The target is protein ninG.

Target sequence: MRVKSLKPKKCKSCGVEFIPTNSLQKVCSPKCAIELARKNAQEAHSNAEKKKLKERKAKLKDSDRGHWLRLLQREVNKFIRLRDKGKPCIACGAPWKPSFQASHFIPQGRSSFLRFHEDNIHSGCIRCNLFVGGGNIHGYRPRLVDKIGSEKVEWLEENQHQTKKWEIAELKEMIKLYRAKIKALEGAN

Starting binder sequence: DIEEAIRLARALRDRYPDPRDRSLRRIIDEAIMLLEILKAQLAGGDGDTGDDEDALDALMAEILRELSPSDRRTVRRAYRRFQRKLNQ

The two are predicted to dock like this:
Amino acid sequence: MRVKSLKPKKCKSCGVEFIPTNSLQKVCSPKCAIELARKNAQEAHSNAEKKKLKERKAKLKDSDRGHWLRLLQREVNKFIRLRDKGKPCIACGAPWKPSFQASHFIPQGRSSFLRFHEDNIHSGCIRCNLFVGGGNIHGYRPRLVDKIGSEKVEWLEENQHQTKKWEIAELKEMIKLYRAKIKALEGAN
Amino acid sequence: DIEEAIRLARALRDRYPDPRDRSLRRIIDEAIMLLEILKAQLAGGDGDTGDDEDALDALMAEILRELSPSDRRTVRRAYRRFQRKLNQ
């Protein structure tokens, strides 16, 4: 009984046409089998290294205090916009608009202690908020005194150079708190 | 991208020269200001753009209410396209 020849295939390693001895043969020679095995091992190693790098980057981002500070500030700012909905610009008195932004009285770069303090953040128009860090202080302070009283404003000024190292666990808990406060305000409306 | 969005916003502003459209032109100017801020933040690579994006969304809703019906459709489509690119 004669063994039937299989149809020609292209070697997966060198590309040369060959007649396989069985239908599962992918390469034309033992040399090409070794070379294909090396290539596949190299690709698997490279993919594993890419995965390790992605995992390391995610772990560094999770431990990055700056990331959590920015995320908390976004939630606090959203809460402030909801709290102050309908109120005039804290700096210039312009009538409320949906585009108003949260604005710090004492800049967040000056006092890490006050950067999330609710008496230190109020809603204002885009133009007034362009002066983040120095702001429209001439309009802001008098209106802030009218809104929260001189005692609280003086307390903010007394603490304007106070610093705090915010721990990541603390920031994560505050994010949860402000998300709940936001949800409660959205539900009350 | 953002440069194109700014050019389109200026062209839109110019389509409404009538004195009666002054408030619409002012809102468009505020949107241009936010787009310039977003451009600077993205060029710096480290800004949190979320609050400025939220303000831009609010301005765009206001602009769309004031536009002619044909301009409204065109601008809404362009803004949705811009938002998708910004999130990439």
């Amino acid at each position: 009984m004669r063994v039937k020849s299989l149809k020609p295939k292209k070697c997966k390693s060198c590309g040369v046409e060959f007649i396989p001895t069985n239908s599962l043969q992918k390469v034309c020679s033992p040399k090409c089998a070794i070379e294909l095995a090396r290539k596949n091992a190299q690709e698997a190693h490279s993919n594993a290294e890419k995965k390790k790098l992605k995992e390391r980057k995610a772990k560094l981002k999770d431990s990055d205090r700056g990331h959590w500070l920015r995320l908390l500030q976004r939630e606090v700012n959203k809460f402030i916009r909801l709290r102050d909905k309908g109120k005039p610009c804290i700096a210039c008195g312009a009538p409320w608009k949906p585009s108003f932004q949260a604005s710090h009285f004492i800049p967040q770069g000056r006092s890490s202690f006050l950067r999330f303090h609710e008496d230190n953040i109020h809603s204002g128009c885009i133009r007034c908020n362009l002066f983040v860090g120095g702001g429209n202080i001439h309009g802001y302070r008098p209106r802030l005194v009218d809104k929260i009283g001189s005692e609280k404003v003086e307390w903010l000024e007394e603490n304007q150079h106070q610093t705090k190292k915010w721990e990541i666990a603390e920031l994560k808990e505050m994010i949860k708190l402000y998300r709940a406060k936001i949800k409660a305000l959205e539900g009350a409306n | 991208d953002i440069e194109e969005a700014i050019r389109l916003a200026r062209a839109l502003r110019d389509r409404y020269p009538d004195p009666r459209d002054r408030s619409l032109r002012r809102i468009i100017d505020e949107a241009i200001m936010l787009l310039e801020i977003l451009k600077a933040q993205l060029a710096g690579g480290d800004g949190d753009t979320g609050d400025d994006e939220d303000a831009l969304d609010a301005l765009m809703a206001e602009i769309l209410r004031e536009l002619s019906p044909s301009d409204r459709r065109t601008v809404r489509r362009a803004y949705r396209r811009f938002q998708r690119k910004l999130n990439q």

Every structure and outcome here reflects a computer model's picture of the interface, and none comes from an experiment.

## Variant 1: Ile6→Leu/Ala55→Ser

The starting binder is the first incumbent, the design to beat. Its Ile6, in helix 1, has no consistent target contact, while Ala55, in helix 3, rests against the target's Gln101. What does Ile6→Leu/Ala55→Ser do?

Result: Predicted affinity falls. Leu6 stays uninvolved, and Ser55 hydrogen-bonds to the target's Gln101 and Ser99 backbone, but binder Asp51 and Asp54 lose their salt bridges to target Arg74. The new bonds may not repay that loss, though neither mutation is tested alone.

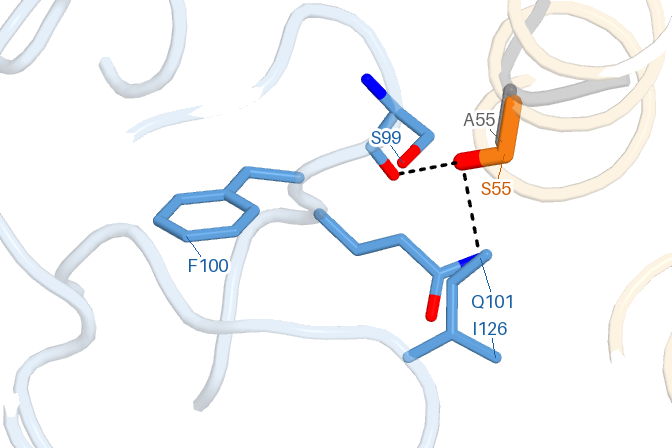
Ala55→Ser near target Ser99, Phe100, Gln101 and Ile126, with the old side chain gray, the new one orange and target residues blue. The close-ups each come from a single predicted structure, whose polar contacts are dashed; only those that persist from model to model count as bonds in the text.

## Variant 2: Leu34→Phe

Leu34, in binder helix 2, lies against the target's Ile126. How does the larger, aromatic side chain of Leu34→Phe fare?

Result: The variant scores below the incumbent. Phe34 reaches target Gln101 as well as Ile126, and the binder shifts. New packing appears elsewhere, but binder Asp51 loses its bonds to target Asn77 and Arg81, suggesting that the ring displaces a useful polar contact.

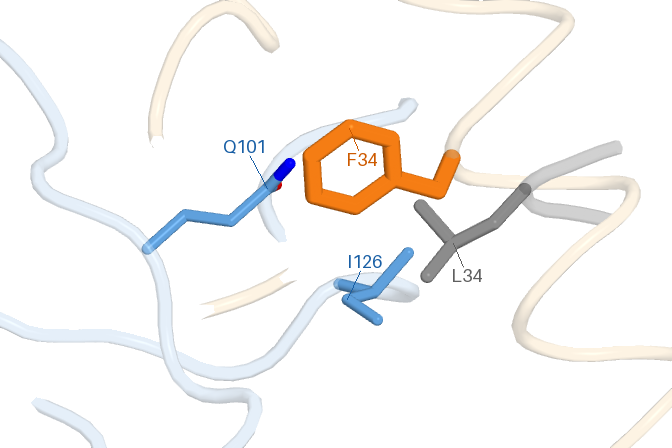
Leu34→Phe beside target Gln101 and Ile126.

## Variant 3: Asp51→Gly

In binder helix 3, Asp51 forms salt bridges with target Arg74 and Arg81 and a hydrogen bond with Asn77. What follows from Asp51→Gly?

Result: The modelled interaction gets much weaker, and the binder cannot be placed reliably. Glycine removes the carboxylate that links these residues along a target helix, and its flexibility may also loosen the binder's own helix.

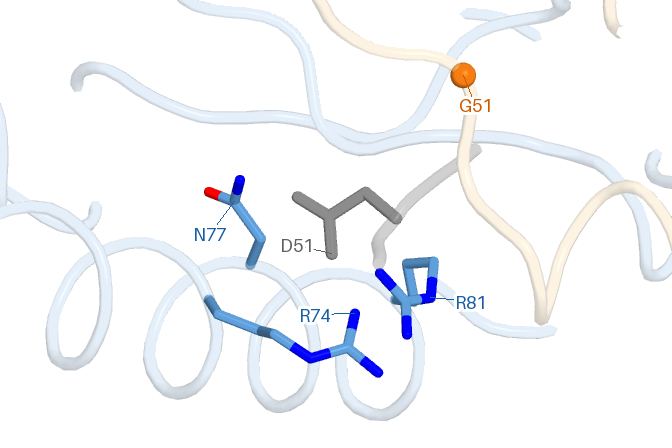
Asp51→Gly overlaid on the incumbent's pose, with target Arg74, Asn77 and Arg81.

## Variant 4: Glu62→Lys

Glu62, farther along binder helix 3, only grazes Lys97 in a target loop. Does reversing its charge with Glu62→Lys matter?

Result: Predicted affinity falls sharply, leaving no trustworthy pose. Repulsion between the new lysine and Lys97 is a plausible cause, since charges can interact without close packing.

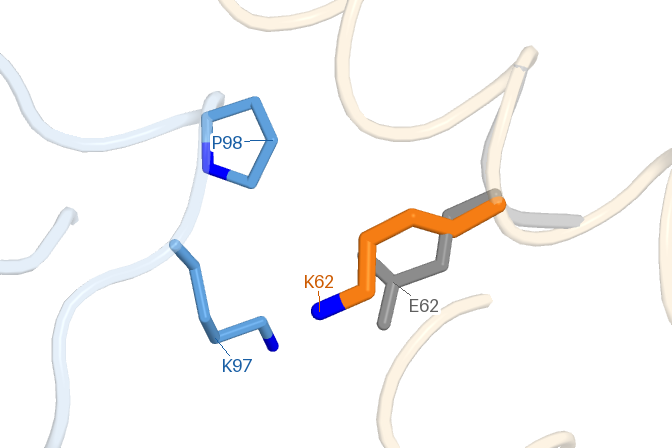
Glu62→Lys overlaid on the incumbent's pose, near target Lys97 and Pro98.

## Variant 5: Asp52→Gly

The binder's Asp52, in helix 3, hydrogen-bonds to Gln101 on a target strand. How does Asp52→Gly compare?

Result: It scores far below the incumbent, and the model settles on no clear arrangement. The missing hydrogen bond, the lost negative charge and a more flexible backbone could all contribute.

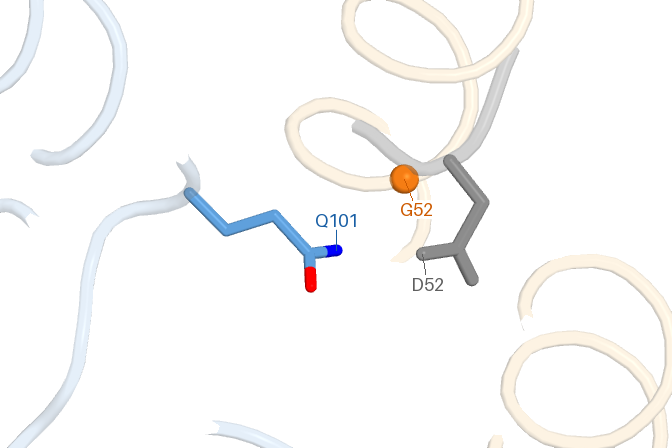
Asp52→Gly beside target Gln101.

## Variant 6: Asp51→Glu

Asp51→Glu keeps the binder's charge facing target Arg74, Asn77 and Arg81 but lengthens the side chain by one carbon. What is the effect?

Result: This variant is predicted to bind worse. Glu51 keeps the Arg81 salt bridge, packs against Asn77, Gln101 and Ala102, and hydrogen-bonds to the Ala102 backbone. It gives up the Arg74 bridge and the Asn77 hydrogen bond, so aspartate's shorter reach seems to fit the site better.

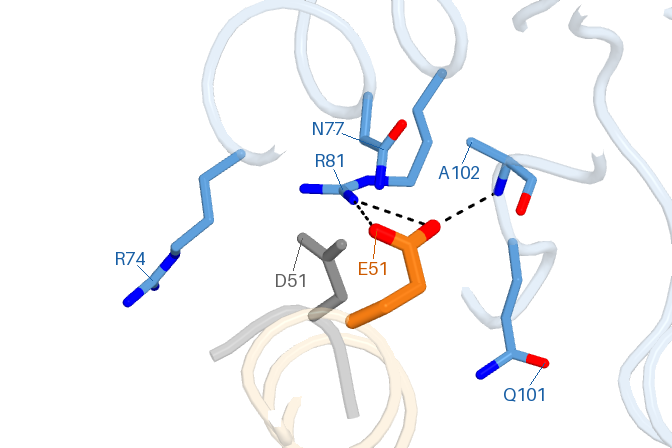
Asp51→Glu among target Arg74, Asn77, Arg81, Gln101 and Ala102.

## Variant 7: Ile27→Leu/Asp48→Thr

Ile27, in binder helix 2, brushes target Lys97, and Asp48, in a binder loop, lightly touches target Arg70 and Arg74. Where does Ile27→Leu/Asp48→Thr land?

Result: The modelled interaction gets weaker. Leu27 still brushes Lys97, Thr48 grazes only Arg70, and binder Asp51 loses its bridge to Arg74. Removing negative charge near the arginines may be responsible, but the two mutations cannot be separated.

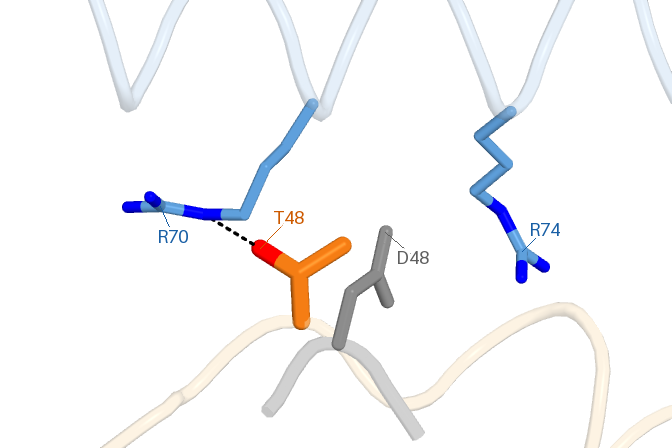
Asp48→Thr near target Arg70 and Arg74.

## Variant 8: Gly50→Trp/Glu62→Tyr

In binder helix 3, Gly50 hydrogen-bonds through its backbone to target Arg74, and Glu62 sits at the edge of target Lys97. What happens with the aromatic pair Gly50→Trp/Glu62→Tyr?

Result: Predicted affinity falls steeply, and the binder's placement becomes uncertain. Tryptophan may crowd the backbone's close approach to Arg74, while tyrosine removes a charge complementary to Lys97. Either could account for the drop.

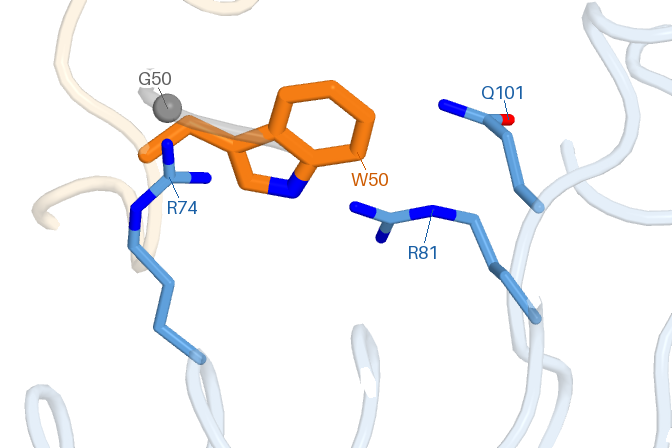
Gly50→Trp overlaid on the incumbent's pose, with target Arg74, Arg81 and Gln101.

## Variant 9: Asp54→Lys

Asp54, about a helical turn beyond Asp51 in the binder, also forms salt bridges with target Arg74 and Arg81. How does the interface respond to Asp54→Lys?

Result: The variant is predicted to bind far worse and yields no dependable pose. Lysine puts a positive charge in front of the arginines, probably turning attraction into repulsion.

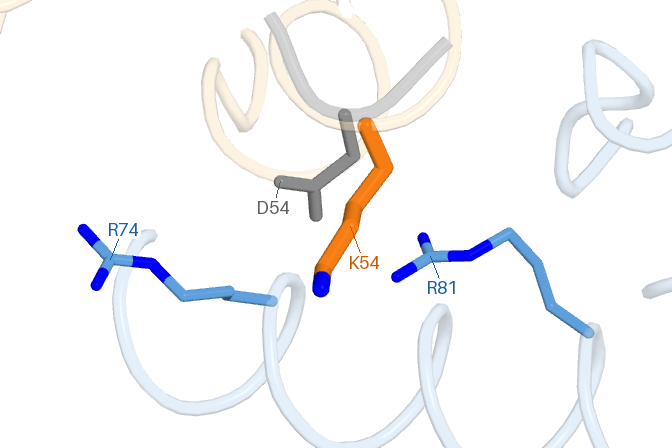
Asp54→Lys facing target Arg74 and Arg81.

## Variant 10: Asp21→Tyr/Leu38→Met

Neither Asp21, in a binder loop, nor Leu38, in helix 2, makes lasting contact with the target. What comes of Asp21→Tyr/Leu38→Met?

Result: Predicted affinity rises, and this variant becomes the incumbent, carrying both mutations forward. Neither new residue engages the target consistently. Binder Arg26 no longer sits close to the like-charged target Arg127, but that also happens in variants 2, 6 and 7, which score lower. The contacts leave the gain unexplained.

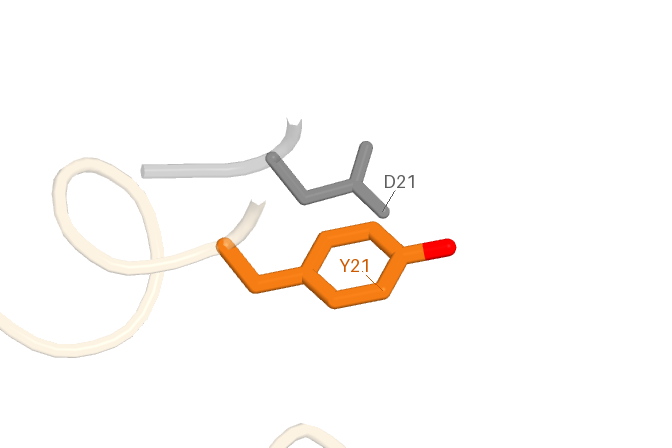
Asp21→Tyr, with no target residue close enough to be drawn.

## Variant 11: Ala55→Tyr

The binder's small Ala55 packs against target Gln101. What does a large ring do here, in Ala55→Tyr?

Result: The variant scores far below the new incumbent, with no convincing bound arrangement. There is probably too little room between helix 3 and the target for tyrosine.

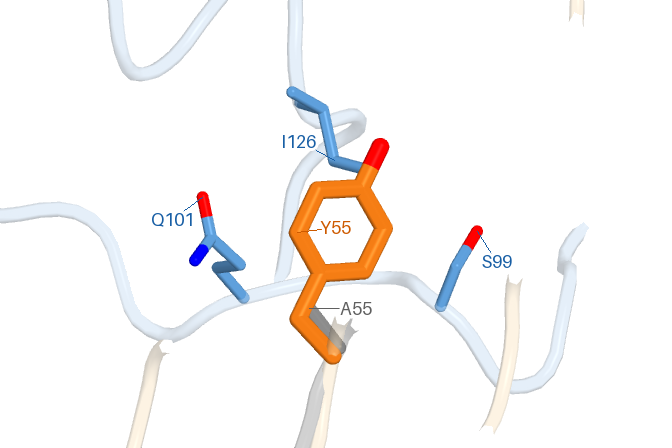
Ala55→Tyr overlaid on the incumbent's pose, with target Ser99, Gln101 and Ile126.

## Variant 12: Leu59→Phe

Leu59, in binder helix 3, nestles against target Ser99 and Ile126. Leu59→Phe keeps the position hydrophobic but changes its shape. How does it do?

Result: The modelled interaction gets much weaker, and no reliable pose emerges. A broad, rigid ring likely fits poorly in the space that branched leucine fills.

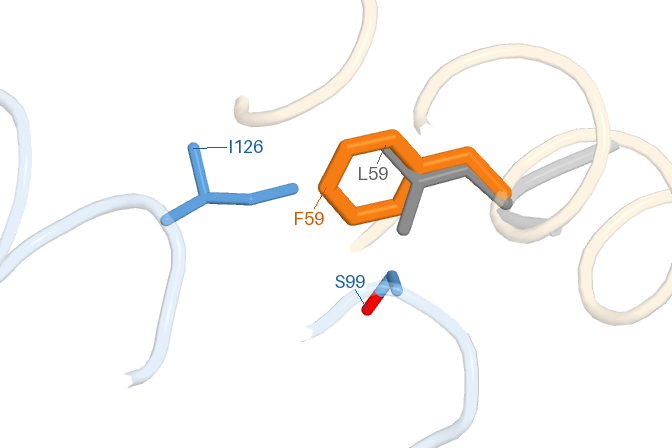
Leu59→Phe overlaid on the incumbent's pose, beside target Ser99 and Ile126.

## Variant 13: Ala55→Phe/Leu59→Phe

Binder Ala55 and Leu59 lie on the same helical face, together covering target Ser99, Gln101 and Ile126. What if both change, as Ala55→Phe/Leu59→Phe?

Result: Predicted affinity falls a long way, again without a clear placement. Leu59→Phe alone already causes a large drop, so Phe55's share is unknown, but it offers no rescue.

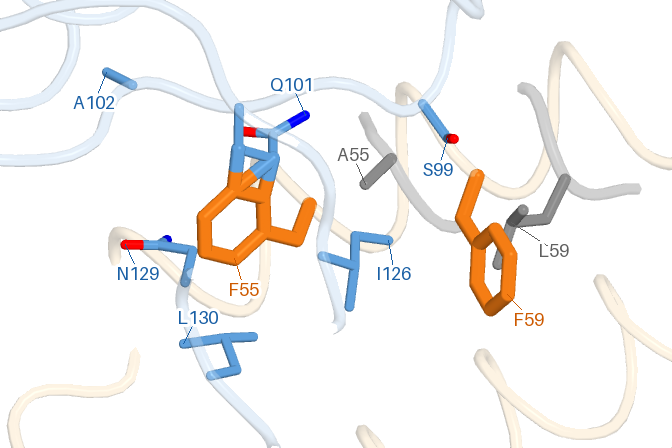
Ala55→Phe/Leu59→Phe with target Ser99, Gln101, Ala102, Ile126, Asn129 and Leu130.

## Variant 14: Ile37→Ala

Ile37, in binder helix 2, leans on Leu130 in a target helix. What is the effect of trimming it with Ile37→Ala?

Result: The variant is predicted to bind better and takes over as incumbent, so Ala37 joins Tyr21 and Met38. Alanine still packs against Leu130. It may allow a closer fit, and it favors helix formation more than isoleucine does, but the unchanged contacts do not settle the reason.

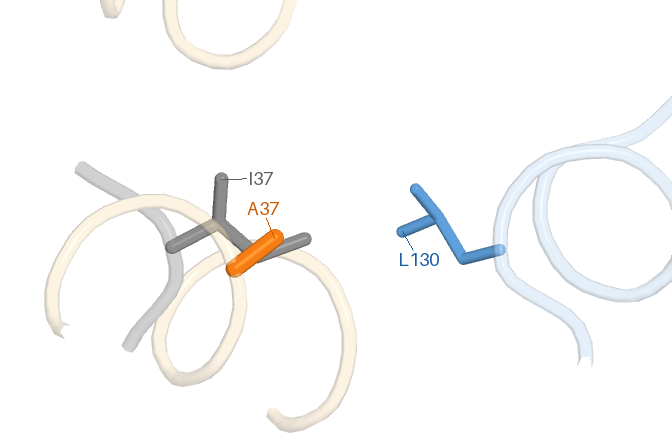
Ile37→Ala beside target Leu130.

## Variant 15: Asp52→Gly/Asp54→Glu

Binder Asp52 hydrogen-bonds to target Gln101, and Asp54 pairs with target Arg74 and Arg81. How does Asp52→Gly/Asp54→Glu compare with the incumbent?

Result: It scores far below. Gly52 hardly reaches Gln101, and Glu54 bridges only to Arg81. Binder Asp51 moves toward Gln101 and Ala102, and both it and Gly50 lose their bonds to Arg74, while binder Met33 leaves target Leu130. Given variant 5, Asp52→Gly may explain much of the loss.

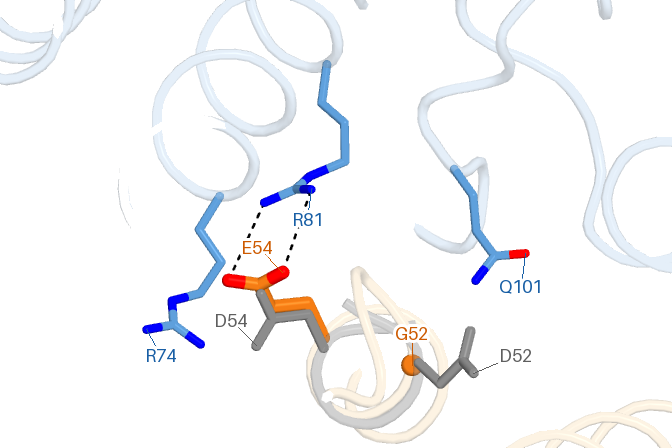
Asp52→Gly/Asp54→Glu with target Arg74, Arg81 and Gln101.

## Variant 16: Asp54→Glu/Ala55→Ser

Binder Asp54 holds target Arg74 and Arg81, and neighboring Ala55 meets target Gln101. What does Asp54→Glu/Ala55→Ser bring?

Result: The modelled interaction gets weaker. Ser55 again hydrogen-bonds to Gln101 and the Ser99 backbone, but Glu54 retains only Arg81, and binder Gly50 and Asp51 also let go of Arg74. Each mutation has appeared in another variant that loosens the hold on Arg74, so either could be the cause.

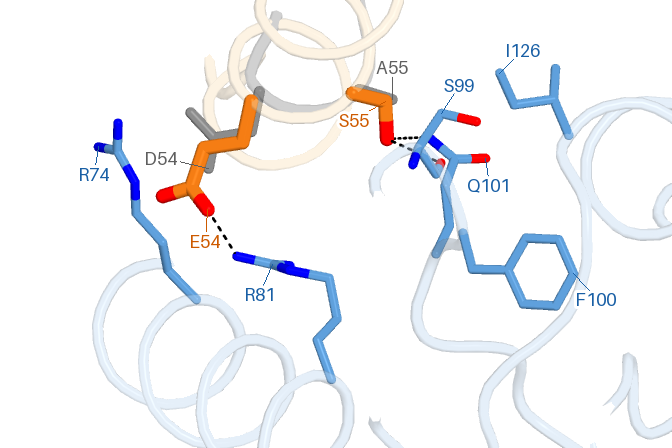
Asp54→Glu/Ala55→Ser with target Arg74, Arg81, Ser99, Phe100, Gln101 and Ile126.

## Variant 17: Glu62→His

In the current incumbent, binder Glu62 forms a salt bridge with target Lys97. How does the mostly uncharged side chain of Glu62→His perform?

Result: Predicted affinity falls sharply, and the pose is left unresolved. Histidine cannot supply the negative charge for that bridge. Together with the lysine variant, this suggests that the position needs an acid, and that merely avoiding positive charge is not enough.

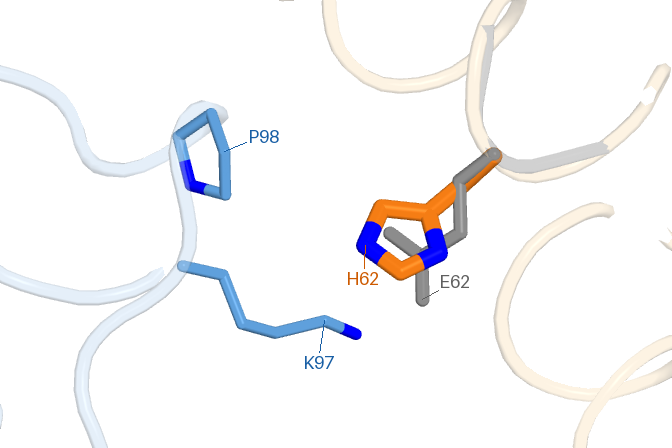
Glu62→His overlaid on the incumbent's pose, near target Lys97 and Pro98.

## What this target wants

The best design is variant 14, carrying Asp21→Tyr/Ile37→Ala/Leu38→Met. It scores far above the starting binder, and its interface is predicted with confidence.

Final binder sequence: DIEEAIRLARALRDRYPDPRYRSLRRIIDEAIMLLEAMKAQLAGGDGDTGDDEDALDALMAEILRELSPSDRRTVRRAYRRFQRKLNQ

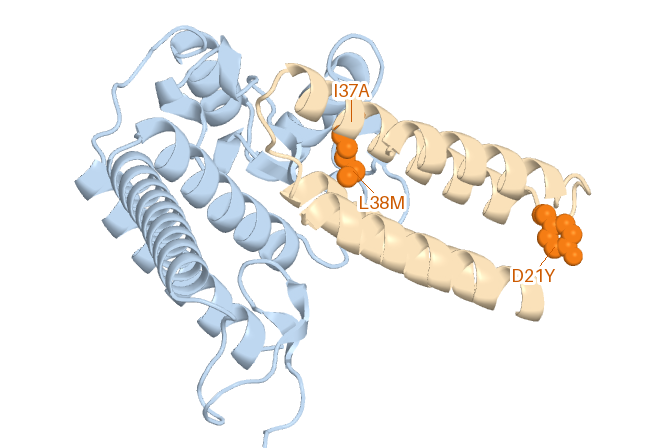
The whole final complex, with the target pale blue, the binder pale orange and side chains that differ from the start shown as orange spheres.

The predictions favor an acidic face on binder helix 3. Asp51 and Asp54 pair with target Arg74 and Arg81, Asp51 also bonds to Asn77, Asp52 bonds to Gln101, and Glu62 pairs with Lys97. The short aspartate is preferred at 51 and probably at 54. Gly50 adds a backbone bond to Arg74, and Asp48 lies against Arg70, though these two binder positions were changed only alongside others.

Next to these charges, the predictions favor compact nonpolar side chains: binder Ala55 against target Gln101, Leu59 against Ser99 and Ile126, Leu34 against Ile126 and Leu130, and Ala37 against Leu130. Binder Glu30, Met33 and Ala58 also pack at the interface but remain untested. Tyr21 and Met38 help as a pair for reasons the contacts do not reveal.

The models argue against removing or reversing the helix 3 charges, placing aromatic rings at binder positions 34, 55 or 59, and accepting new hydrogen bonds at the expense of the salt bridges to target Arg74.